# An antibody Fv against a nucleotidyltransferase domain

The starting design is an Fv that sits across a helix of its target, a polymerase beta nucleotidyltransferase domain-containing protein from Methanosarcinales.

Target: MISKNDKLLILKYAKKYKLTRVILFGSSSERTDANDIDIGVIGLAPESFFDFCWELYRDLSKPLDVIDLSKDCLFNKLVKRDGVVLYG

Starting design: VH: QVQLVESGGGVVQPGRSLRLSCAASGFTLRHYAIHWVRQAPGKGLEWVAVMHIRLGLTDYVDSVKGRFTISRDNSKNTLYLQMNRLRAEDTAVYYCARRTGTPKKSDDYDPERYTEVWGQGTTVTVSS VL: DIQMTQSPSSLSASVGDRVTITCRASQGVGNWLGWYQQKPGKAPKRLIYAANKLDSGVPSRFSGSGSGTEFTLTISSVQPEDFVTYYCLQDFSYRWTFGGGTKVEIK

Modelled complex:
């Protein structure tokens, strides 16, 4: 679980970049004392990836990891199956 | 205690190369963006470059693009600045610094993320 | 890039004076503005972050104000150790830019 403020920030940028879905995964999906914030994204334009990551890194309370879930691989399937949907 | 330490500075001729190191202790580099900042003798501070270690995202000030490259060695918790085709204008003290991105204090405050860290600098002199 | 215009470039003050330093950004940076102190031969030290928040261990005589494009650092009563150089920094962008610096000199 992530803080209310961090969730609101993720929703703000999901809307700004017109994402289809954001999924919280890893220990941050289950615990508020996790060391980092792990999100998977669907629908992020490739040319916007850099700016999206930097804006969230700047604003979030914890270190960020971002993965693009549009590729169909085993890890991405598990994130889509088991993760917590934040947006979309 | 979080710390950054630069090394690898020296005196070199124009056109030569140097590699600077920025070693971290007390925190794991991979979760942060690290900036290089330089200061020419008697001049102000100039941002040079940044790398977000985990994401591998980089950018550079225009005057060094194509000549300077950031790389990382996560096993040594160390960042490198490879400086090629050095010019007299590159003469400076070079600092590495951890970016802090604290928009506001809140209940989810993480002291490690909010602690700003600068190294003490390493001197590069480019002269004939 | 966001240009930071810092003024004055230097000023003279006596111990106990109020000192004011300003920075103007070429575009809005919200509150993503820091103030740094640098002693000769040392790395910069952050005094103020988020435009107006005092960093840990920084004396309360330092304060910051402003938002958007105009920002001020104030030293309410200058002490002997404060006669050094100060910089503003916008960290709104990952491409940092510094103001040109202000040297505070003893009168």
């Amino acid at each position: 679980m992530i803080s209310k403020n961090d969730k609101l920030l993720i929703l703000k940028y999901a809307k700004k970049y017109k994402l289809t879905r954001v999924i919280l995964f890893g220990s941050s999906s289950e615990r508020t004392d996790a060391n980092d914030i792990d999100i998977g994204v669907i629908g992020l334009a490739p040319e916007s990836f850099f700016d999206f990551c930097w804006e969230l890194y700047r604003d979030l309370s914890k270190p960020l990891d971002v993965i693009d879930l549009s590729k169909d691989c085993l890890f991405n399937k598990l994130v889509k199956r088991d993760g917590v949907v934040l947006y979309g | 205690q979080v710390q950054l330490v630069e090394s690898g500075g020296g005196v070199v001729q124009p056109g030569r190369s140097l590699r600077l190191s920025c070693a971290a202790s007390g925190f794991t580099l991979r979760h942060y963006a690290i900036h290089w900042v330089r200061q020419a003798p008697g001049k102000g501070l100039e941002w040079v470059a940044v790398m977000h270690i985990r994401l591998g995202l980089t950018d550079y000030v225009d005057s060094v693009k194509g000549r300077f490259t950031i790389s990382r060695d996560n096993s040594k918790n160390t960042l490198y600045l490879q400086m090629n085709r050095l010019r007299a204008e590159d003469t400076a003290v070079y600092y590495c610094a951890r970016r802090t991105g604290t928009p506001k204090k809140s209940d989810d405050y993480d002291p490690e993320r909010y602690t700003e860290v600068w190294g003490q600098g390493t001197t590069v002199t480019v002269s004939s | 890039d966001i240009q930071m215009t810092q003024s004055p470039s230097s000023l003279s003050a006596s111990v106990g004076d109020r000192v004011t330093i300003t920075c103007r950004a070429s575009q809005g940076v919200g509150n993503w503005l820091g103030w740094y102190q640098q002693k000769p031969g040392k790395a910069p030290k952050r005094l103020i972050y988020a435009a107006n928040k005092l960093d840990s261990g920084v004396p309360s005589r330092f304060s910051g104000s402003g938002s958007g494009t105009e920002f001020t650092l104030t030293i309410s009563s200058v002490q002997p150790e404060d006669f050094v150089t100060y910089y503003c920094l916008q960290d709104f962008s990952y491409r940092w830019t510094f103001g040109g610096g202000t040297k505070v000199e003893i009168k």

Numbering is sequential along each chain. Binder residues are marked VH or VL, and unmarked residues are the target's. All structures and outcomes here are computed, with the interface judged from predictions rather than measurements.

CDR-H1, CDR-H2 and CDR-L3 cover the helix's aromatic residues, Phe50, Trp54 and Tyr57. VL Trp32 lies against Arg58 and Asp59, CDR-H3 meets the following loop, and VH Arg54 forms a salt bridge with Asp65 on a strand. Each variant is built on the running best and compared with it.

## The rim of the interface

What do VH Tyr32 to Lys, Arg54 to Lys and Asp108 to Asn do to complex formation?

Result: It is predicted to be disfavoured. The variant cannot be placed reliably, so its contacts are unknown. VH Tyr32 only grazed the target, and Asn at VH 108 removes a like charge near Asp6. Lys may be a poor substitute for the forked arginine group that held Asp65, but no edit is isolated.

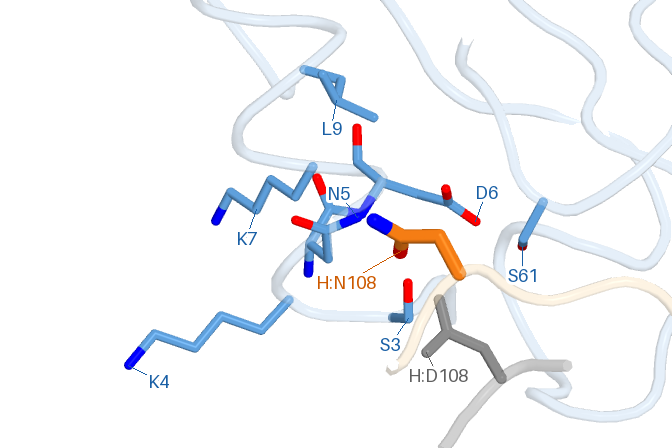
VH Asp108 to Asn near Asp6 and Ser61, laid onto the earlier design's pose, with the old side chain gray, the new orange and target residues blue. Throughout, dashed lines are the polar contacts of just the one model drawn; the text counts only contacts that most of the models share.

With VH Leu55 to Ile, Asp59 to Arg and Tyr114 to Arg, does the binder become less sticky?

Result: No, it is predicted to be about equally sticky. VH Ile55 still meets Cys53, VH Arg59 reaches Phe50, and VH Arg114 finds no lasting partner. VH Arg54 gains salt bridges to Asp36 and Asp38, perhaps offset by lost VH contacts with Trp54.

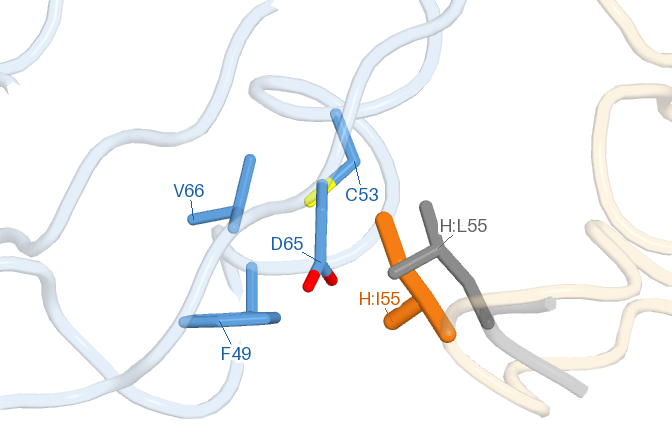
VH Leu55 to Ile beside Phe49, Cys53 and Val66.

How would you characterise binding after VH Asp108 to Glu, VH Tyr114 to His and VL Phe92 to Trp?

Result: Impaired, by prediction, with no trustworthy pose. Glu keeps the negative charge that lay near Asp6, and VH Tyr114 only brushed Ser61. VL Phe92 bonded to Arg58 through its backbone, which a larger ring would not obviously help. The cause remains open.

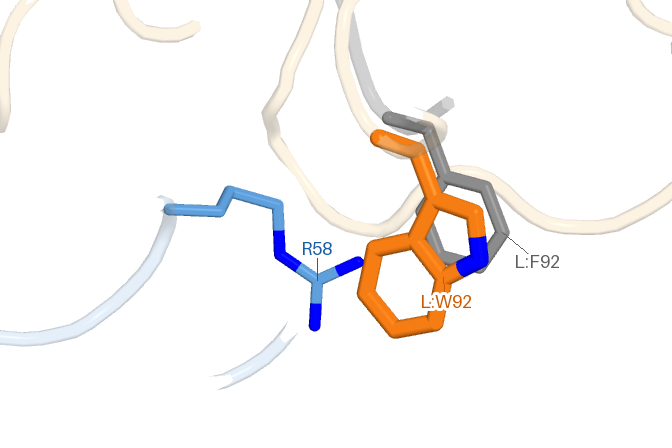
VL Phe92 to Trp beside Arg58.

## The face around Phe50 and Trp54

Would a variant with VH His52 to Trp, VL Trp32 to Glu and VL Tyr94 to Ile bind better or worse?

Result: Far worse, the prediction says, and its placement is uncertain. Three rings that lay on the helix change together: VH His52 against Trp54 and Tyr57, VL Trp32 against Arg58 and Asp59, and VL Tyr94 against Phe50 and Trp54. Reshaping so much surface plausibly spoils the fit.

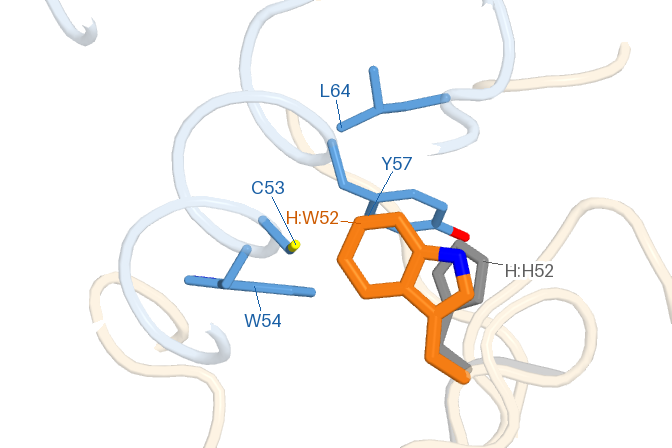
VH His52 to Trp among Cys53, Trp54, Tyr57 and Leu64.

Are VH Tyr32 to Leu, VH Thr102 to Lys and VL Tyr94 to Asp affinity-enhancing, reducing or neutral?

Result: Strongly affinity-reducing in the model, again without a dependable pose. Both VH residues made only glancing contact. The likeliest culprit is VL Asp94, which trades a ring covering Phe50 and Trp54 for a short acid near the target's Asp51.

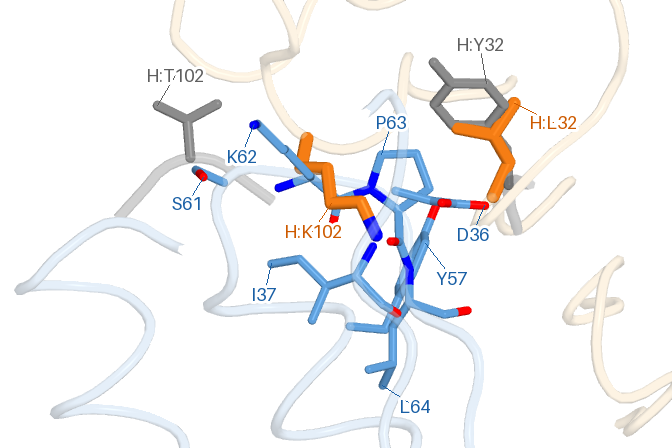
VH Thr102 to Lys and Tyr32 to Leu near Tyr57, Lys62 and Pro63, laid onto the earlier design's pose.

How would you classify VH Asp59 to Glu, Asp110 to Pro and Arg113 to Tyr?

Result: Neutral for predicted affinity. VH Glu59 reaches Phe50, and VH 110 stays clear of the target. VH 113 gives up hydrogen bonds to the backbone of Tyr57 and Leu60, but its new ring rests on Pro63 while VH Tyr109 meets Lys62, which may compensate.

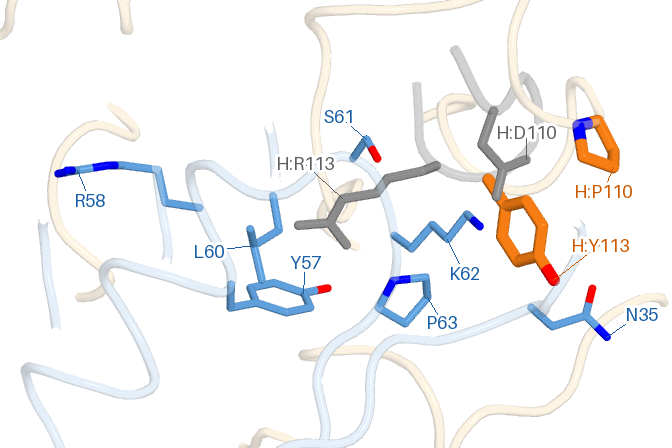
VH Arg113 to Tyr and Asp110 to Pro near Tyr57, Leu60, Lys62 and Pro63.

What does VL Tyr94 to Arg do to complex formation?

Result: It is predicted to be strongly favoured, and this becomes the running best. Arginine's long chain keeps the contacts with Phe50 and Trp54, while its charged tip adds a salt bridge to Asp51. Serving both rings and acid probably explains the gain, which belongs to this lone edit. VL Phe92 also gains a backbone hydrogen bond to Trp54, although several VH contacts with that residue disappear.

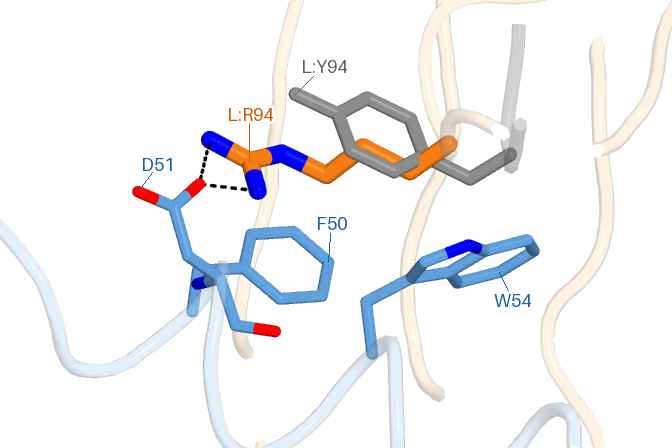
VL Tyr94 to Arg beside Phe50, Asp51 and Trp54.

## Around Arg58 and Asp59

Do VH Thr102 to Asn, VH Lys105 to Tyr and VL Trp32 to Asp make the binder less sticky?

Result: No, it is predicted to be stickier, and all three edits carry forward. VL Asp32, in CDR-L1, forms a salt bridge with Arg58, despite lying near the like-charged Asp59. In CDR-H3, VH Tyr105 reaches Asn5 and Leu9, where lysine had no stable contact, while VH Asn102 stays marginal. Either new interaction could contribute.

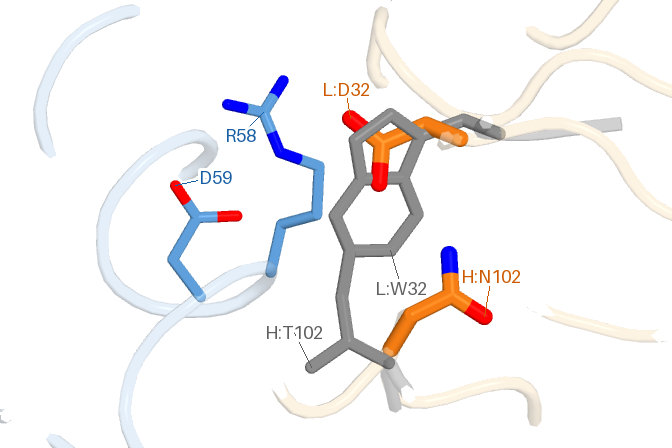
VL Trp32 to Asp and VH Thr102 to Asn near Arg58 and Asp59.

What binding outcome follows VH Thr58 to Asp, VH Asp108 to Thr and VL Phe92 to Trp?

Result: Predicted binding is impaired. VH Asp58 merely skims Phe50, as threonine did. VH Thr108 removes the like charge near Asp6 but loosens contact with Ser61. VL Trp92 retains the backbone hydrogen bonds yet no longer rests against Arg58. These small losses may add up.

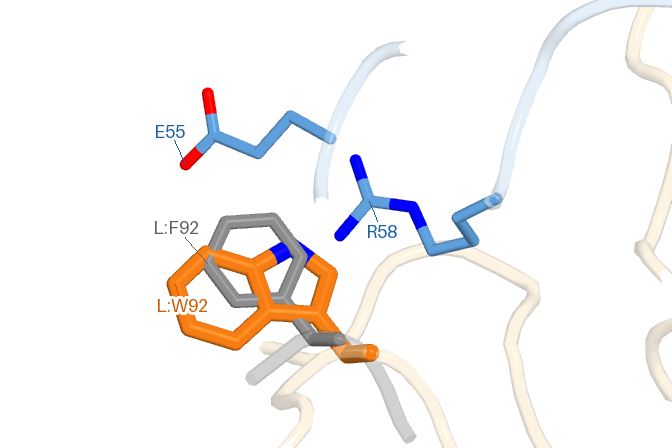
VL Phe92 to Trp near Glu55 and Arg58.

## CDR-H2 and its neighbours

Would you expect better or worse binding from VH Arg54 to His, Gly101 to Asp and Arg113 to Glu?

Result: Predicted binding drops sharply, and the pose shifts. VH Arg54 bridged Asp36, Asp38 and Asp65, whereas the shorter, mostly neutral histidine holds only Asp65, by a hydrogen bond. VH Glu113 loses the Ser61–Lys62 loop, and VH Asp101 makes little contact. Losing both arginines probably matters most.

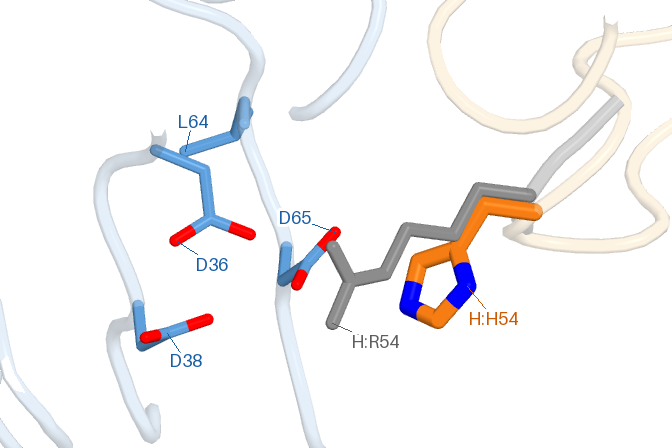
VH Arg54 to His beside Asp36, Asp38 and Asp65.

Which affinity category fits VH Ala33 to Thr, Leu57 to Val and Tyr114 to Phe?

Result: Affinity-reducing, as computed. VH Thr33 keeps the backbone bond to Tyr57 and adds contact with Trp54. But the shorter VH Val57 no longer reaches Cys53, and VH Phe114 lacks the hydroxyl that bonded to the Leu60 backbone. Those losses appear to outweigh the gains.

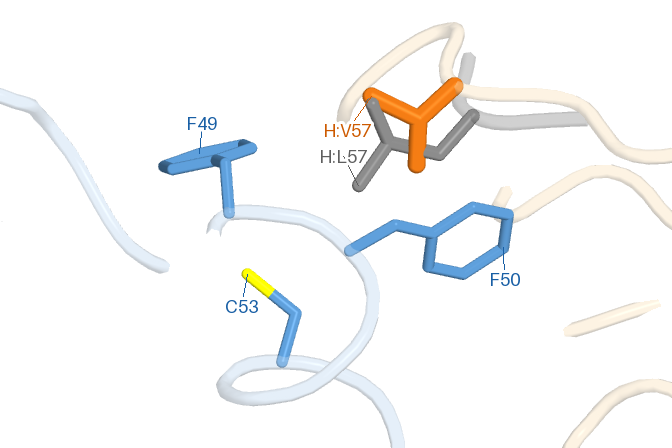
VH Leu57 to Val beside Phe49, Phe50 and Cys53.

Are VH Arg54 to Tyr, VH Arg113 to Tyr and VL Arg94 to Ile enhancing, neutral or detrimental?

Result: Highly detrimental to predicted affinity. All three still touch the target: VH Tyr54 at Phe49, Cys53 and Val66, VH Tyr113 at Pro63, and VL Ile94 at Phe50 and Trp54. Yet the salt bridges to Asp51 and the acidic patch around Asp65 are gone. Nonpolar contact seems unable to replace them.

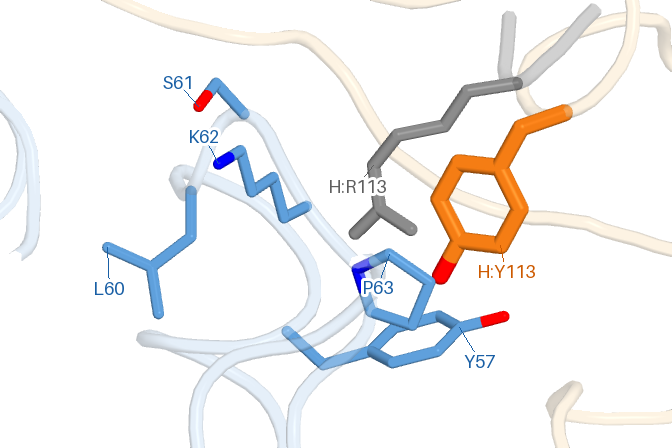
VH Arg113 to Tyr beside Ser61, Lys62 and Pro63.

## The helix and the adjoining loop

How does complex formation respond to VH Thr58 to Phe, VH Tyr105 to Thr and VL Asp32 to Tyr?

Result: It is predicted to be favoured, making this the running best. VH Phe58 settles against Phe50, and nearby VH Leu55 gains Leu64 and Val66. VL Tyr32 loses the salt bridge but still lies along Arg58, and it replaces the repulsion with Asp59 by a hydrogen bond. Together these apparently outweigh VH 105 letting go of Asn5 and Leu9.

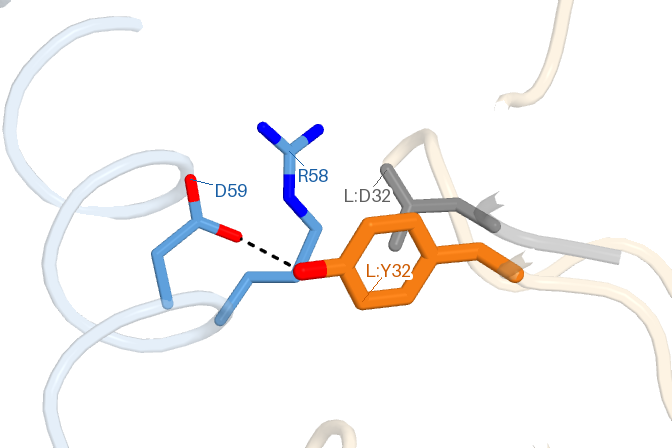
VL Asp32 to Tyr beside Arg58 and Asp59.

Is the binder less sticky with VH Ala33 to Tyr, VH Arg113 to Lys and VL Arg94 to Tyr?

Result: Yes, it is predicted to be much less sticky. VH Tyr33 adds contacts with Trp54, but VH Lys113 leaves the loop and its backbone bonds at Leu60 and Lys62. VL Tyr94 forfeits the Asp51 salt bridge, undoing an edit that helped on its own and probably explaining much of the fall.

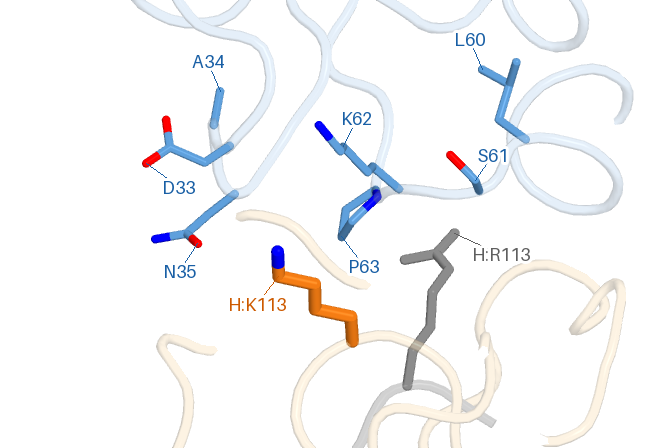
VH Arg113 to Lys with Ala34, Asn35, Leu60 and Lys62.

How would you describe binding with VH His31 to Lys, Tyr32 to Phe and Leu57 to Pro?

Result: Severely impaired in the prediction. VH Lys31 pairs with Asp36, but VH Arg54 loses both Asp36 and Asp38. VH Phe32 remains peripheral. VH Pro57 gives up most of leucine's hold on Phe50, Cys53 and Trp54, and its rigid backbone may distort CDR-H2.

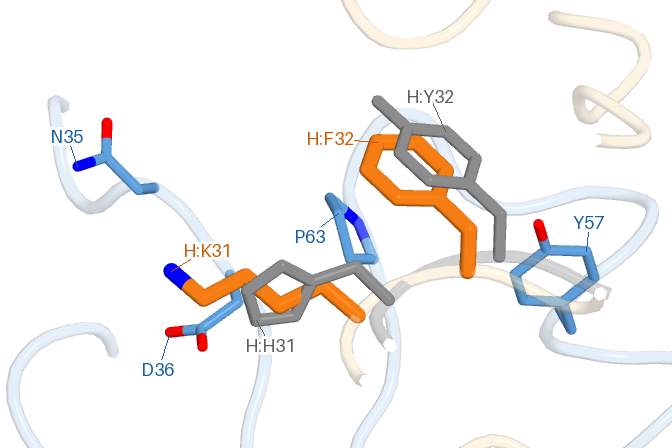
VH His31 to Lys and Tyr32 to Phe near Asp36, Tyr57 and Pro63.

Do VH Tyr32 to Phe, His52 to Leu and Arg113 to Tyr give better or worse binding?

Result: Neither; predicted binding is about the same. VH Phe32 again only grazes Tyr57. VH Leu52 adds Phe50 and Cys53 to its Tyr57 contact, while neighbouring CDR-H2 contacts are lost. VH Tyr113 exchanges hydrogen bonds for ring contact along Ser61, Lys62 and Pro63, seemingly a fair trade.

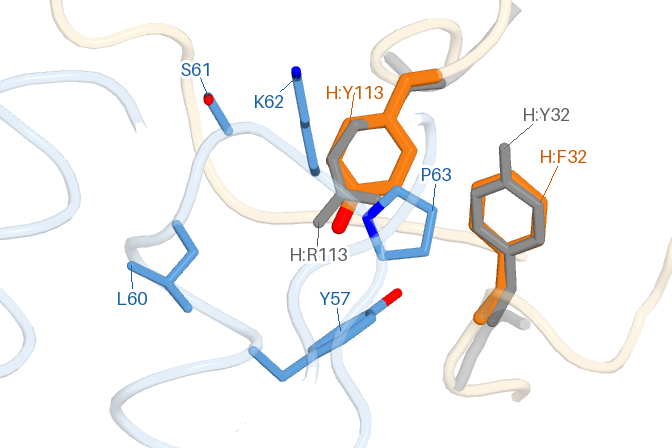
VH Arg113 to Tyr and Tyr32 to Phe near Tyr57, Ser61, Lys62 and Pro63.

How would you categorise VH Phe58 to Thr, VH Arg113 to Leu and VL Phe92 to Tyr?

Result: Strongly affinity-reducing, by prediction. VL Tyr92 preserves its contacts, so suspicion falls on VH. There, VH Thr58 nearly loses Phe50, and VH Leu113 hardly reaches the loop, offering neither arginine's hydrogen bonds nor tyrosine's broad ring.

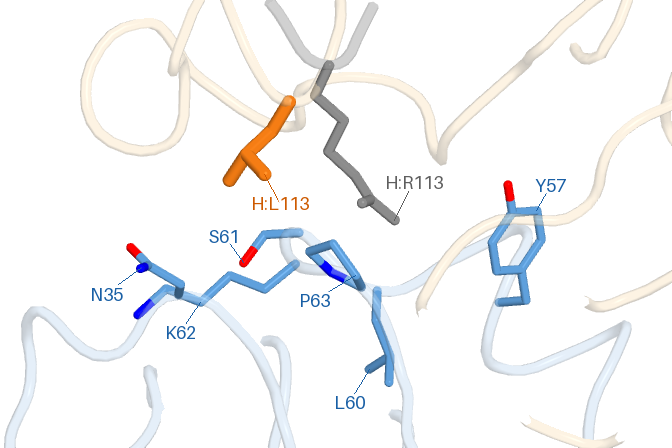
VH Arg113 to Leu near Leu60, Ser61 and Lys62.

## What this target wants

The overall best is the variant that introduced VH Phe58, VH Thr105 and VL Tyr32, and it also carries VH Asn102 and VL Arg94. Its interface is modelled with confidence, and it is predicted to bind far better than the start.

Final design: VH: QVQLVESGGGVVQPGRSLRLSCAASGFTLRHYAIHWVRQAPGKGLEWVAVMHIRLGLFDYVDSVKGRFTISRDNSKNTLYLQMNRLRAEDTAVYYCARRTGNPKTSDDYDPERYTEVWGQGTTVTVSS VL: DIQMTQSPSSLSASVGDRVTITCRASQGVGNYLGWYQQKPGKAPKRLIYAANKLDSGVPSRFSGSGSGTEFTLTISSVQPEDFVTYYCLQDFSRRWTFGGGTKVEIK

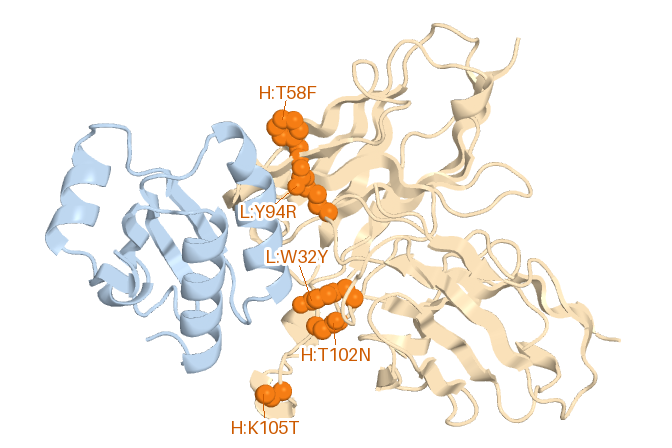
The whole final complex, with the target pale blue, the binder pale orange and side chains that differ from the start as orange spheres.

The predictions most clearly favour arginine at VL 94, covering Phe50 and Trp54 while pairing with Asp51. The remaining advice rests on combined edits and is less certain. The predictions favour arginine at VH 54 for the patch of Asp36, Asp38 and Asp65, with hydrophobic side chains beside it: Leu55, Leu57 and Phe58 of VH. Tyrosine at VL 32 suits both Arg58 and Asp59, while VH Ala33 and VL Phe92 supply backbone hydrogen bonds to the helix. At VH 113, arginine holds the target's loop and tyrosine can be tolerated.

The predictions discourage giving up the salt bridges at VL 94 or VH 54, putting valine or proline at VH 57, and using glutamate, lysine or leucine at VH 113.